The target is an archaeal Smr domain-containing protein.

Target sequence: MRVKKIKTNCGDFLKLDLHFLSVWQAKEKIRQHLKIAKEFRLSGLYLIHGFNNGNKIKTYIRGGSLENSLRDRGIKSNILPVKGNPGTSGILFLPSNEYCLSEI

Starting nanobody, numbered sequentially along the chain: QVQLVESGGGLVQAGGSLRLSCTASGRTIRIDDAAWFRQAPGKERDRVSAIKVESGETWYHDSVKGRFTISRDNAKNTVYLQMNSLKPEDTAVYYCAALVSDVDDPDDGTAYWGQGTQVTVSS

Here is the predicted structure of the unmutated complex.
């Protein structure tokens, strides 16, 4: 799986392409790369999951399960939409820039 | 194929020094960010030091400040950890980790971990 460091107005992120993975595979990739991003003091992750109806990865990311996992691990973050990109969501580590707290 | 290779570990008496090296080998790549981690038996892997290669900005864990120095040699694709005034509690396997990018495509990068090198500090 290709992992790409990207620069944004909200800092540097690791971009993960999660297309066509099982939910279990996506969870593992997210977990691994959260650790890397925290260790390198990046601003978070971009998670490419796609927009299709019934998308189980999008549901995991946006439906509360990922938020619960992050909270249980003590990772202070927001799960956010990416402006203009409904097939991608962001995990933004906190504290962060005020302009980034609701959309990235 | 990219690999990170650590070297410079070994056995040293308390108060001694070691210099660890982490070299990215393989096709043309650039280290963007690097960090040294260590893991003692029965403990989690902890971050010891980090450097942003482009800016030179560094970070040190409080337990090593003033004793350890991270540095880089961009021409050699190498990051160093100079460890001075070593203590028995510094005993651990030391791991290098790096975010790297392709020199020809800076947006095409990823993260790598080294296999680790043992540092043992005897009293």
């Amino acid at each position: 799986m290709r992992v790409k460091k990207i620069k944004t107005n909200c800092g540097d992120f690791l971009k993960l392409d999660l297309h066509f993975l099982s939910v279990w595979q996506a969870k593992e990739k997210i977990r691994q790369h959260l650790k890397i991003a925290k260790e390198f003091r990046l601003s978070g992750l971009y998670l490419i999951h796609g927009f299709n109806n019934g998308n189980k990865i999008k549901t995991y990311i946006r439906g509360g399960s990922l938020e619960n996992s992050l909270r249980d691990r003590g990772i202070k973050s927001n799960i956010l939409p990416v402006k203009g990109n409904p097939g991608t969501s962001g995990i933004l580590f906190l504290p962060s820039n005020e302009y980034c707290l609701s959309e990235i | 194929q990219v690999q990170l290779v650590e070297s410079g570990g070994g056995l040293v008496q308390a108060g001694g020094s070691l210099r660890l090296s982490c070299t990215a080998s393989g096709r043309t790549i650039r280290i963007d960010d690097a960090a040294w981690f260590r893991q003692a038996p029965g403990k989690e892997r902890d971050r010891v030091s980090a450097i942003k290669v482009e800016s030179g900005e560094t970070w040190y864990h409080d337990s090593v400040k003033g004793r350890f120095t991270i540095s880089r040699d961009n021409a050699k694709n190498t990051v160093y950890l100079q460890m001075n005034s070593l203590k028995p509690e510094d005993t651990a396997v030391y791991y290098c980790a790096a975010l790297v990018s392709d020199v020809d495509d800076p947006d095409d990068g990823t993260a790598y971990w080294g296999q680790g090198t043992q540092v043992t500090v005897s009293s």

All structures and binding outcomes here are computed, and none has been checked by experiment.

The first mutant carries L99K in the nanobody's CDR3, and it is predicted to bind worse than the starting design. L99 rests against F40 and L42 of the target, both hydrophobic. With lysine in its place, no reliable bound arrangement emerges, so there are no new contacts to inspect. A reasonable inference is that leucine suits this greasy patch in both shape and character, whereas lysine brings a charged tip that prefers water. The starting design remains the current lead.

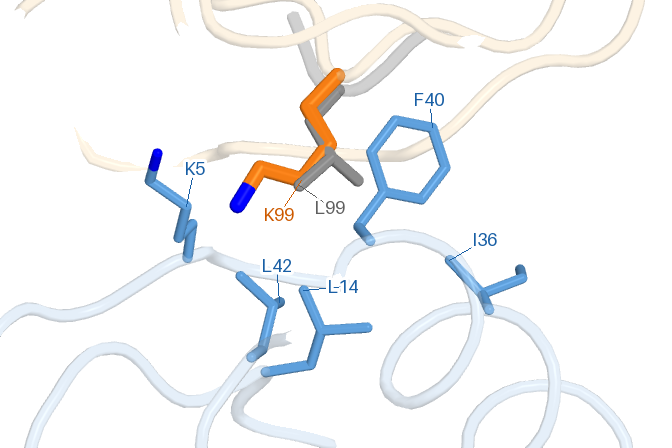
L99K, laid onto the earlier design's pose near target I36, F40 and L42, with the old side chain in gray, the new one in orange and target residues in blue. Throughout, dashed lines are the polar contacts of just the one model drawn; the text goes by what most predictions agree on, which may be fewer bonds.

With L99T, the modelled interaction gets weaker, and again the complex cannot be placed with confidence. Threonine is uncharged, but it is shorter than leucine, branches close to the backbone and carries a hydroxyl. It probably cannot cover the target's F40 and L42 as leucine does. Leucine stays.

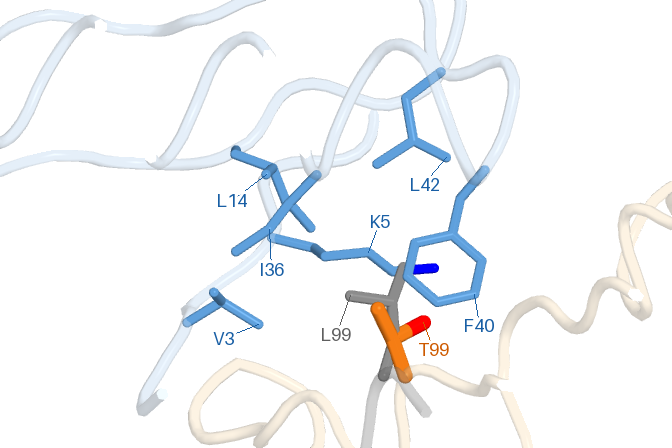
L99T, shown with target residues including L14, I36, F40 and L42.

One position earlier in CDR3, A98P is predicted to be damaging. A98 only grazes the target's F40, and the proline mutant has no dependable pose, so lost side-chain contact is an unlikely explanation. Proline restricts the backbone and removes an amide hydrogen, which could disturb the base of the loop and its F40-facing neighbors, A97 and L99. The swap is dropped.

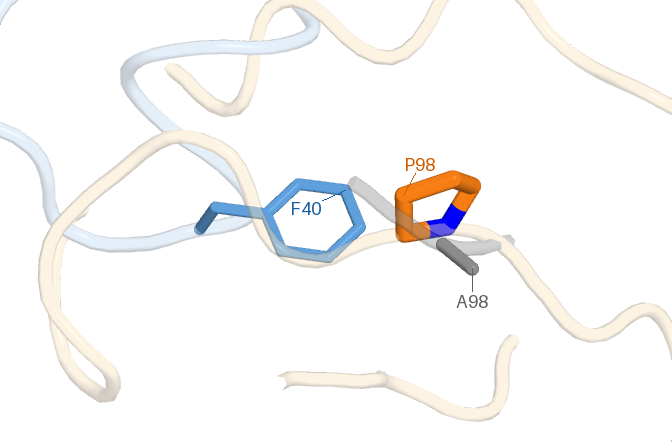
A98P, laid onto the earlier design's pose beside target F40.

The modelled interface deteriorates with A97N, also at the base of CDR3. The methyl group of A97 lies against the target's F40, as do the binder's D33, A35 and L99, so this one aromatic ring is closely surrounded. Asparagine is larger and needs hydrogen-bond partners, and it may fit poorly in such a snug spot. The mutant gives no trustworthy pose to confirm this, and alanine is retained.

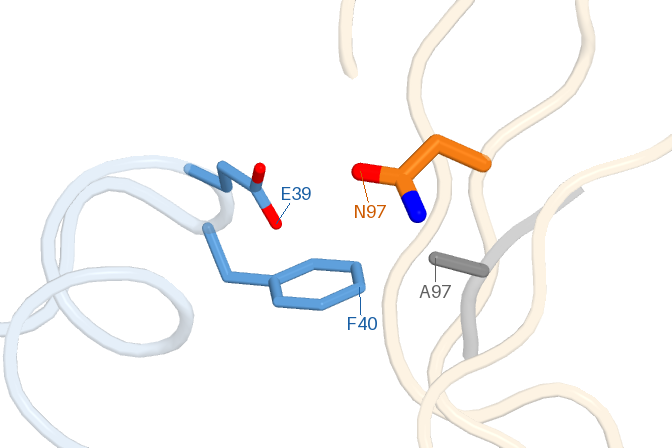
A97N, with target E39 and F40.

The mutant L99W is predicted to bind worse than the current lead, which is still the starting design. Tryptophan is largely hydrophobic, yet no convincing complex replaces the one in which leucine meets the target's F40 and L42. Its broad, rigid rings may simply be too much for the space. Hydrophobic character alone does not seem to be enough here, and the swap is discarded.

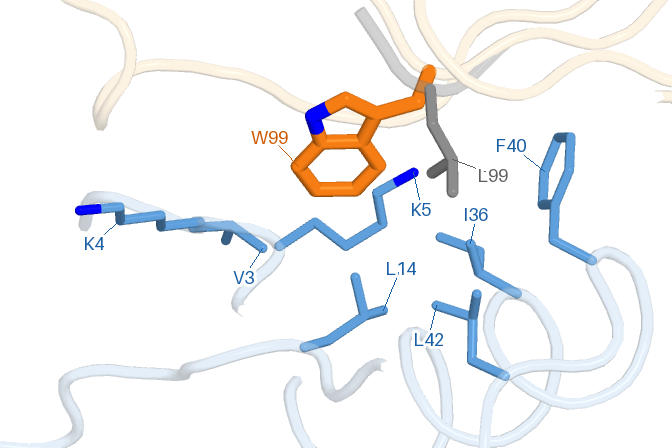
L99W, among target residues including K5, L14, I36, F40 and L42.

Further along CDR3, G109V makes the modelled interaction much stronger. Glycine only brushes the target strand formed by V3, K4 and K5. Valine packs against target V3, and the two residues form a backbone-to-backbone hydrogen bond. Nearby, the binder's D107 gains a backbone hydrogen bond with target K5, and T110 comes to rest on target M1. In the framework, R47 picks up a hydrogen bond to the backbone of target K38, while the binder's A35 loses its packing on F40.

Glycine is very flexible, whereas valine favors an extended backbone. The likely benefit is that this part of CDR3 now lies along the target strand, much as neighboring strands pair in a sheet. The G109V mutant becomes the current lead.

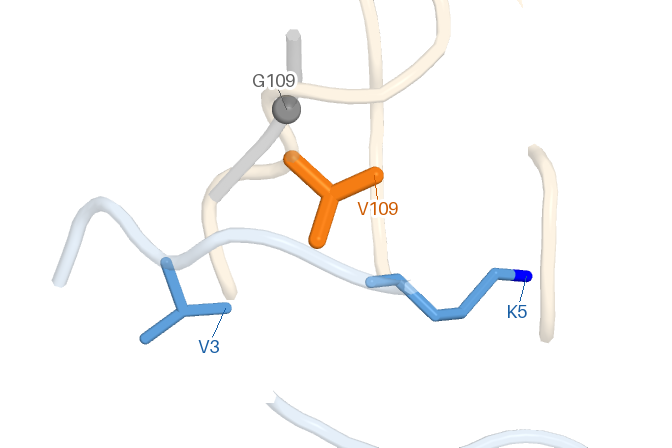
G109V, with target V3 and K5.

At the same position, V109R is predicted to bind far worse than the current lead. Valine supplies packing and a backbone hydrogen bond to target V3, while the arginine mutant has no well-defined pose. Arginine could in principle make the same backbone bond, so the side chain is the probable cause. It is long, flexible and positive, and it would sit by a strand that already carries K4 and K5. Valine is kept.

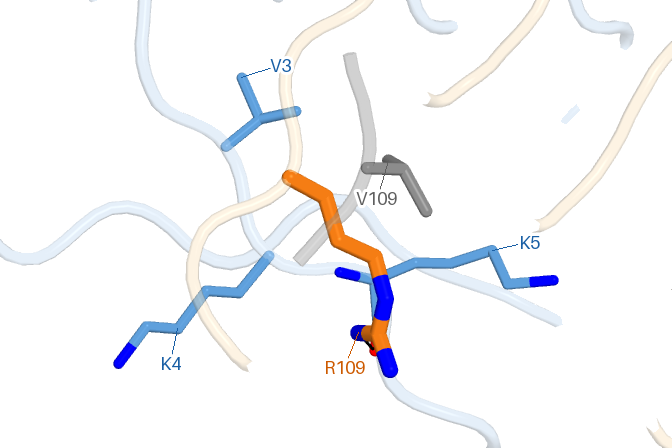
V109R, with target V3, K4 and K5.

L99H, made with V109 in place, is predicted to be severely damaging. In the current lead, L99 lies against the target's F40, but with histidine the binding mode becomes uncertain. A flat, polar ring is presumably a poor substitute for leucine's branched hydrocarbon. The added strand contacts evidently do not make this position dispensable, and the swap is not carried forward.

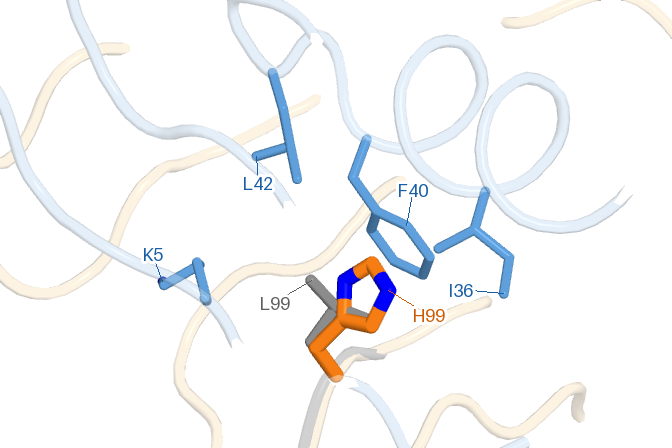
L99H, laid onto the earlier design's pose near target K5, I36, F40 and L42.

In CDR1, A35K is predicted to be tolerated, with about the same outcome as the current lead. A35 makes only marginal contact with the target's E39 and F40. Lysine reaches E39, packs against it and forms a salt bridge, and the binder's D32 and D105 gain salt bridges with target K5 and K4, respectively.

There are losses too. The binder's F37 no longer packs on E39, R47 gives up its hydrogen bond to the K38 backbone, and D108 loses its salt bridge with target K4. The gains and losses appear to cancel, a reminder that a new salt bridge has to be weighed against whatever it displaces. The current lead keeps A35.

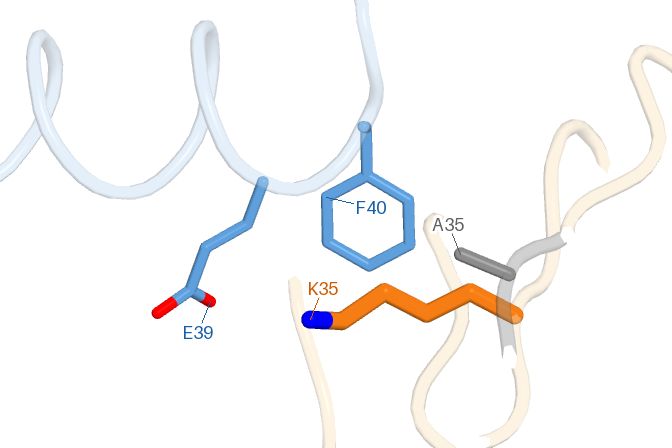
A35K, with target E39 and F40.

The modelled interface improves greatly with A111E in CDR3. Alanine packs on the target's I36 and makes a backbone hydrogen bond with its M1. Glutamate keeps both and also reaches F40. Elsewhere, the binder's A35 regains its packing on F40, while framework W113 loses contact with target E39.

The new carboxylate lies close to E39, a pairing of like charges that would normally count against it. The methylene groups of glutamate may compensate by extending the packing around I36 and F40, although the contacts do not fully explain so large a gain. A111E joins G109V in the current lead.

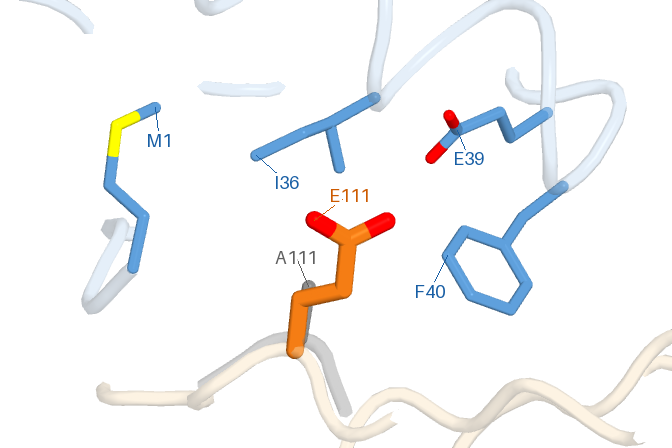
A111E, with target M1, I36, E39 and F40.

K52E reverses a charge in CDR2, and the modelled interaction gets much weaker. K52 donates a hydrogen bond to the backbone of the target's R41. Glutamate cannot do this and instead forms salt bridges with target K5 and K7, which also brings it near the negative D12. The binder's D108 loses its salt bridge with K4, while D33 is no longer close to target D12.

The new salt bridges look attractive, but they do not rescue the mutant. Lysine's bond to the R41 backbone may be the more valuable contact, and repulsion from D12 could add to the cost. K52 stays.

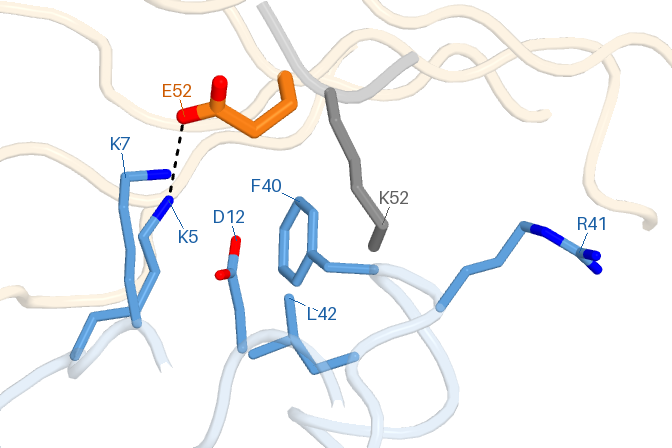
K52E, with target K5, K7, D12 and R41.

P106E leaves predicted binding essentially unchanged. Neither proline nor glutamate at this CDR3 position keeps a steady contact with the target. An added negative charge might seem useful against a lysine-rich strand, but this one finds no lasting partner. With nothing gained, the current lead retains proline.

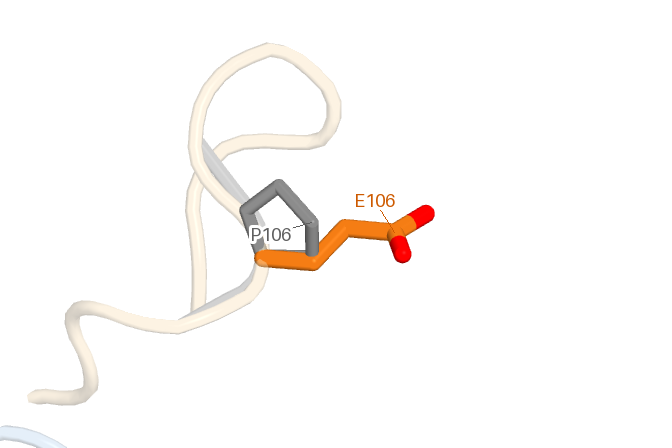
P106E, with no target residue close enough to be drawn.

The mutant L99M is predicted to bind far worse than the current lead. Leucine packs on the target's F40, and methionine touches both F40 and L42, so the contacts alone do not explain the drop. Methionine is unbranched and more flexible, and it may fill the space less firmly. Taken with lysine, threonine, tryptophan and histidine, this suggests that the site depends on leucine's particular shape as well as its hydrophobicity. L99 remains.

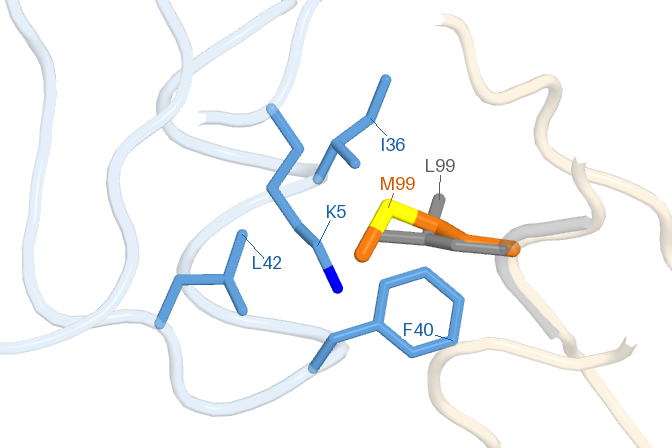
L99M, with target K5, I36, F40 and L42.

With K52M in CDR2, the modelled interface deteriorates sharply, and no reliable pose is found. Methionine is roughly as long as lysine but lacks the amino group that bonds to the backbone of target R41. Glutamate and methionine differ in charge, yet both remove this donor and both fare much worse, which points to the hydrogen bond or the positive charge behind it as the important feature. Lysine is kept.

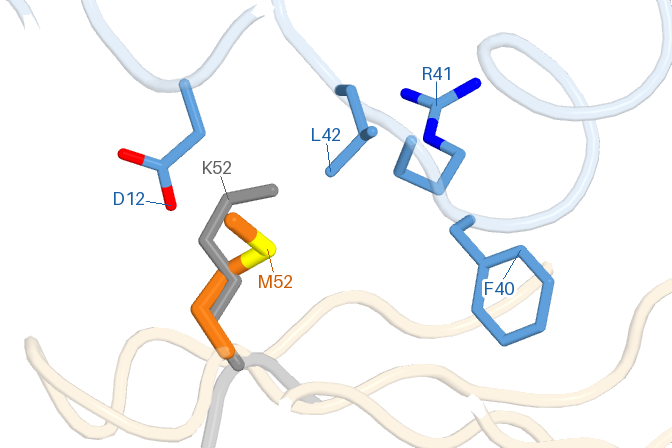
K52M, with target D12, F40, R41 and L42.

Back in CDR3, D108Y is predicted to be advantageous. Aspartate forms a salt bridge with the target's K4, whereas tyrosine spreads across R2, V3 and K4. The binder's D105 gains a salt bridge with target R2, and V109 loses its packing on V3.

Arginine and lysine have long hydrocarbon stems against which an aromatic ring can lie. That broader contact, together with the new D105 pairing, plausibly outweighs the loss of a salt bridge. D108Y is added to the current lead.

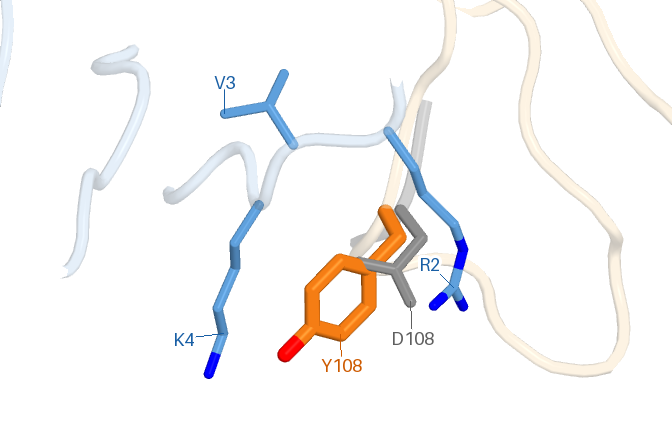
D108Y, with target R2, V3 and K4.

T110F, two positions along, is predicted to bind worse than the current lead. Threonine now makes only glancing contact with the target's M1 and R2, while phenylalanine packs on R2. The added contact does not account for the result. One possibility is that threonine, branched like valine, better supports the extended backbone of this segment. T110 is retained.

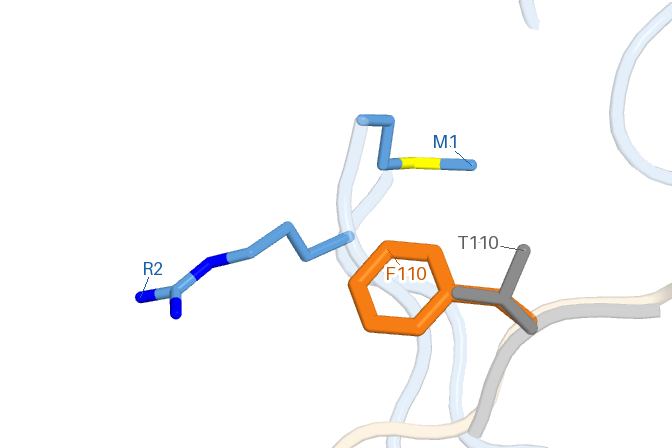
T110F, with target M1 and R2.

The best design overall carries D108Y, G109V and A111E, all in CDR3. It is predicted to bind far better than the starting nanobody, and its interface is modelled with confidence.

Final sequence: QVQLVESGGGLVQAGGSLRLSCTASGRTIRIDDAAWFRQAPGKERDRVSAIKVESGETWYHDSVKGRFTISRDNAKNTVYLQMNSLKPEDTAVYYCAALVSDVDDPDYVTEYWGQGTQVTVSS

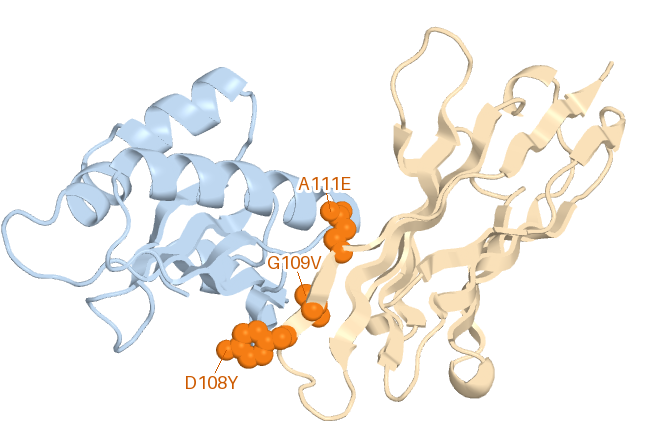
The whole final complex, with the target in pale blue, the binder in pale orange and the side chains that differ from the start as orange spheres.

The predictions favor a binder that engages two features of this target together. The first is the patch around F40, which the binder surrounds with D33, A35, A97, L99 and E111. Here the models prefer a small alanine at 97, leucine specifically at 99, and glutamate over alanine at 111, where it reaches both I36 and F40. Beside this patch, the binder's F37 packs on target E39, while R47 and W59 pack on target R41 and R47 bonds to the K38 backbone. Lysine is favored at binder position 52, probably as a donor to the R41 backbone.

The second feature is the target's N-terminal stretch, from R2 to K7. The predictions favor an extended piece of CDR3 alongside it, with D107 and V109 making backbone hydrogen bonds to K5 and V3. Position 109 does best with a compact, branched hydrophobic residue, and position 108 with an aromatic ring lying across R2 to K4. The binder's acidic D33, E54 and D105 pair with target K5, K7 and R2, respectively.

The swaps to avoid, according to the models, are any of the tested replacements for L99 or K52, asparagine at 97, proline at 98, arginine at 109 and phenylalanine at 110. Extra charges at 35 and 106 bring no predicted benefit. Although the site is rich in charged residues, the predictions reward well-fitted packing and backbone pairing more reliably than additional salt bridges.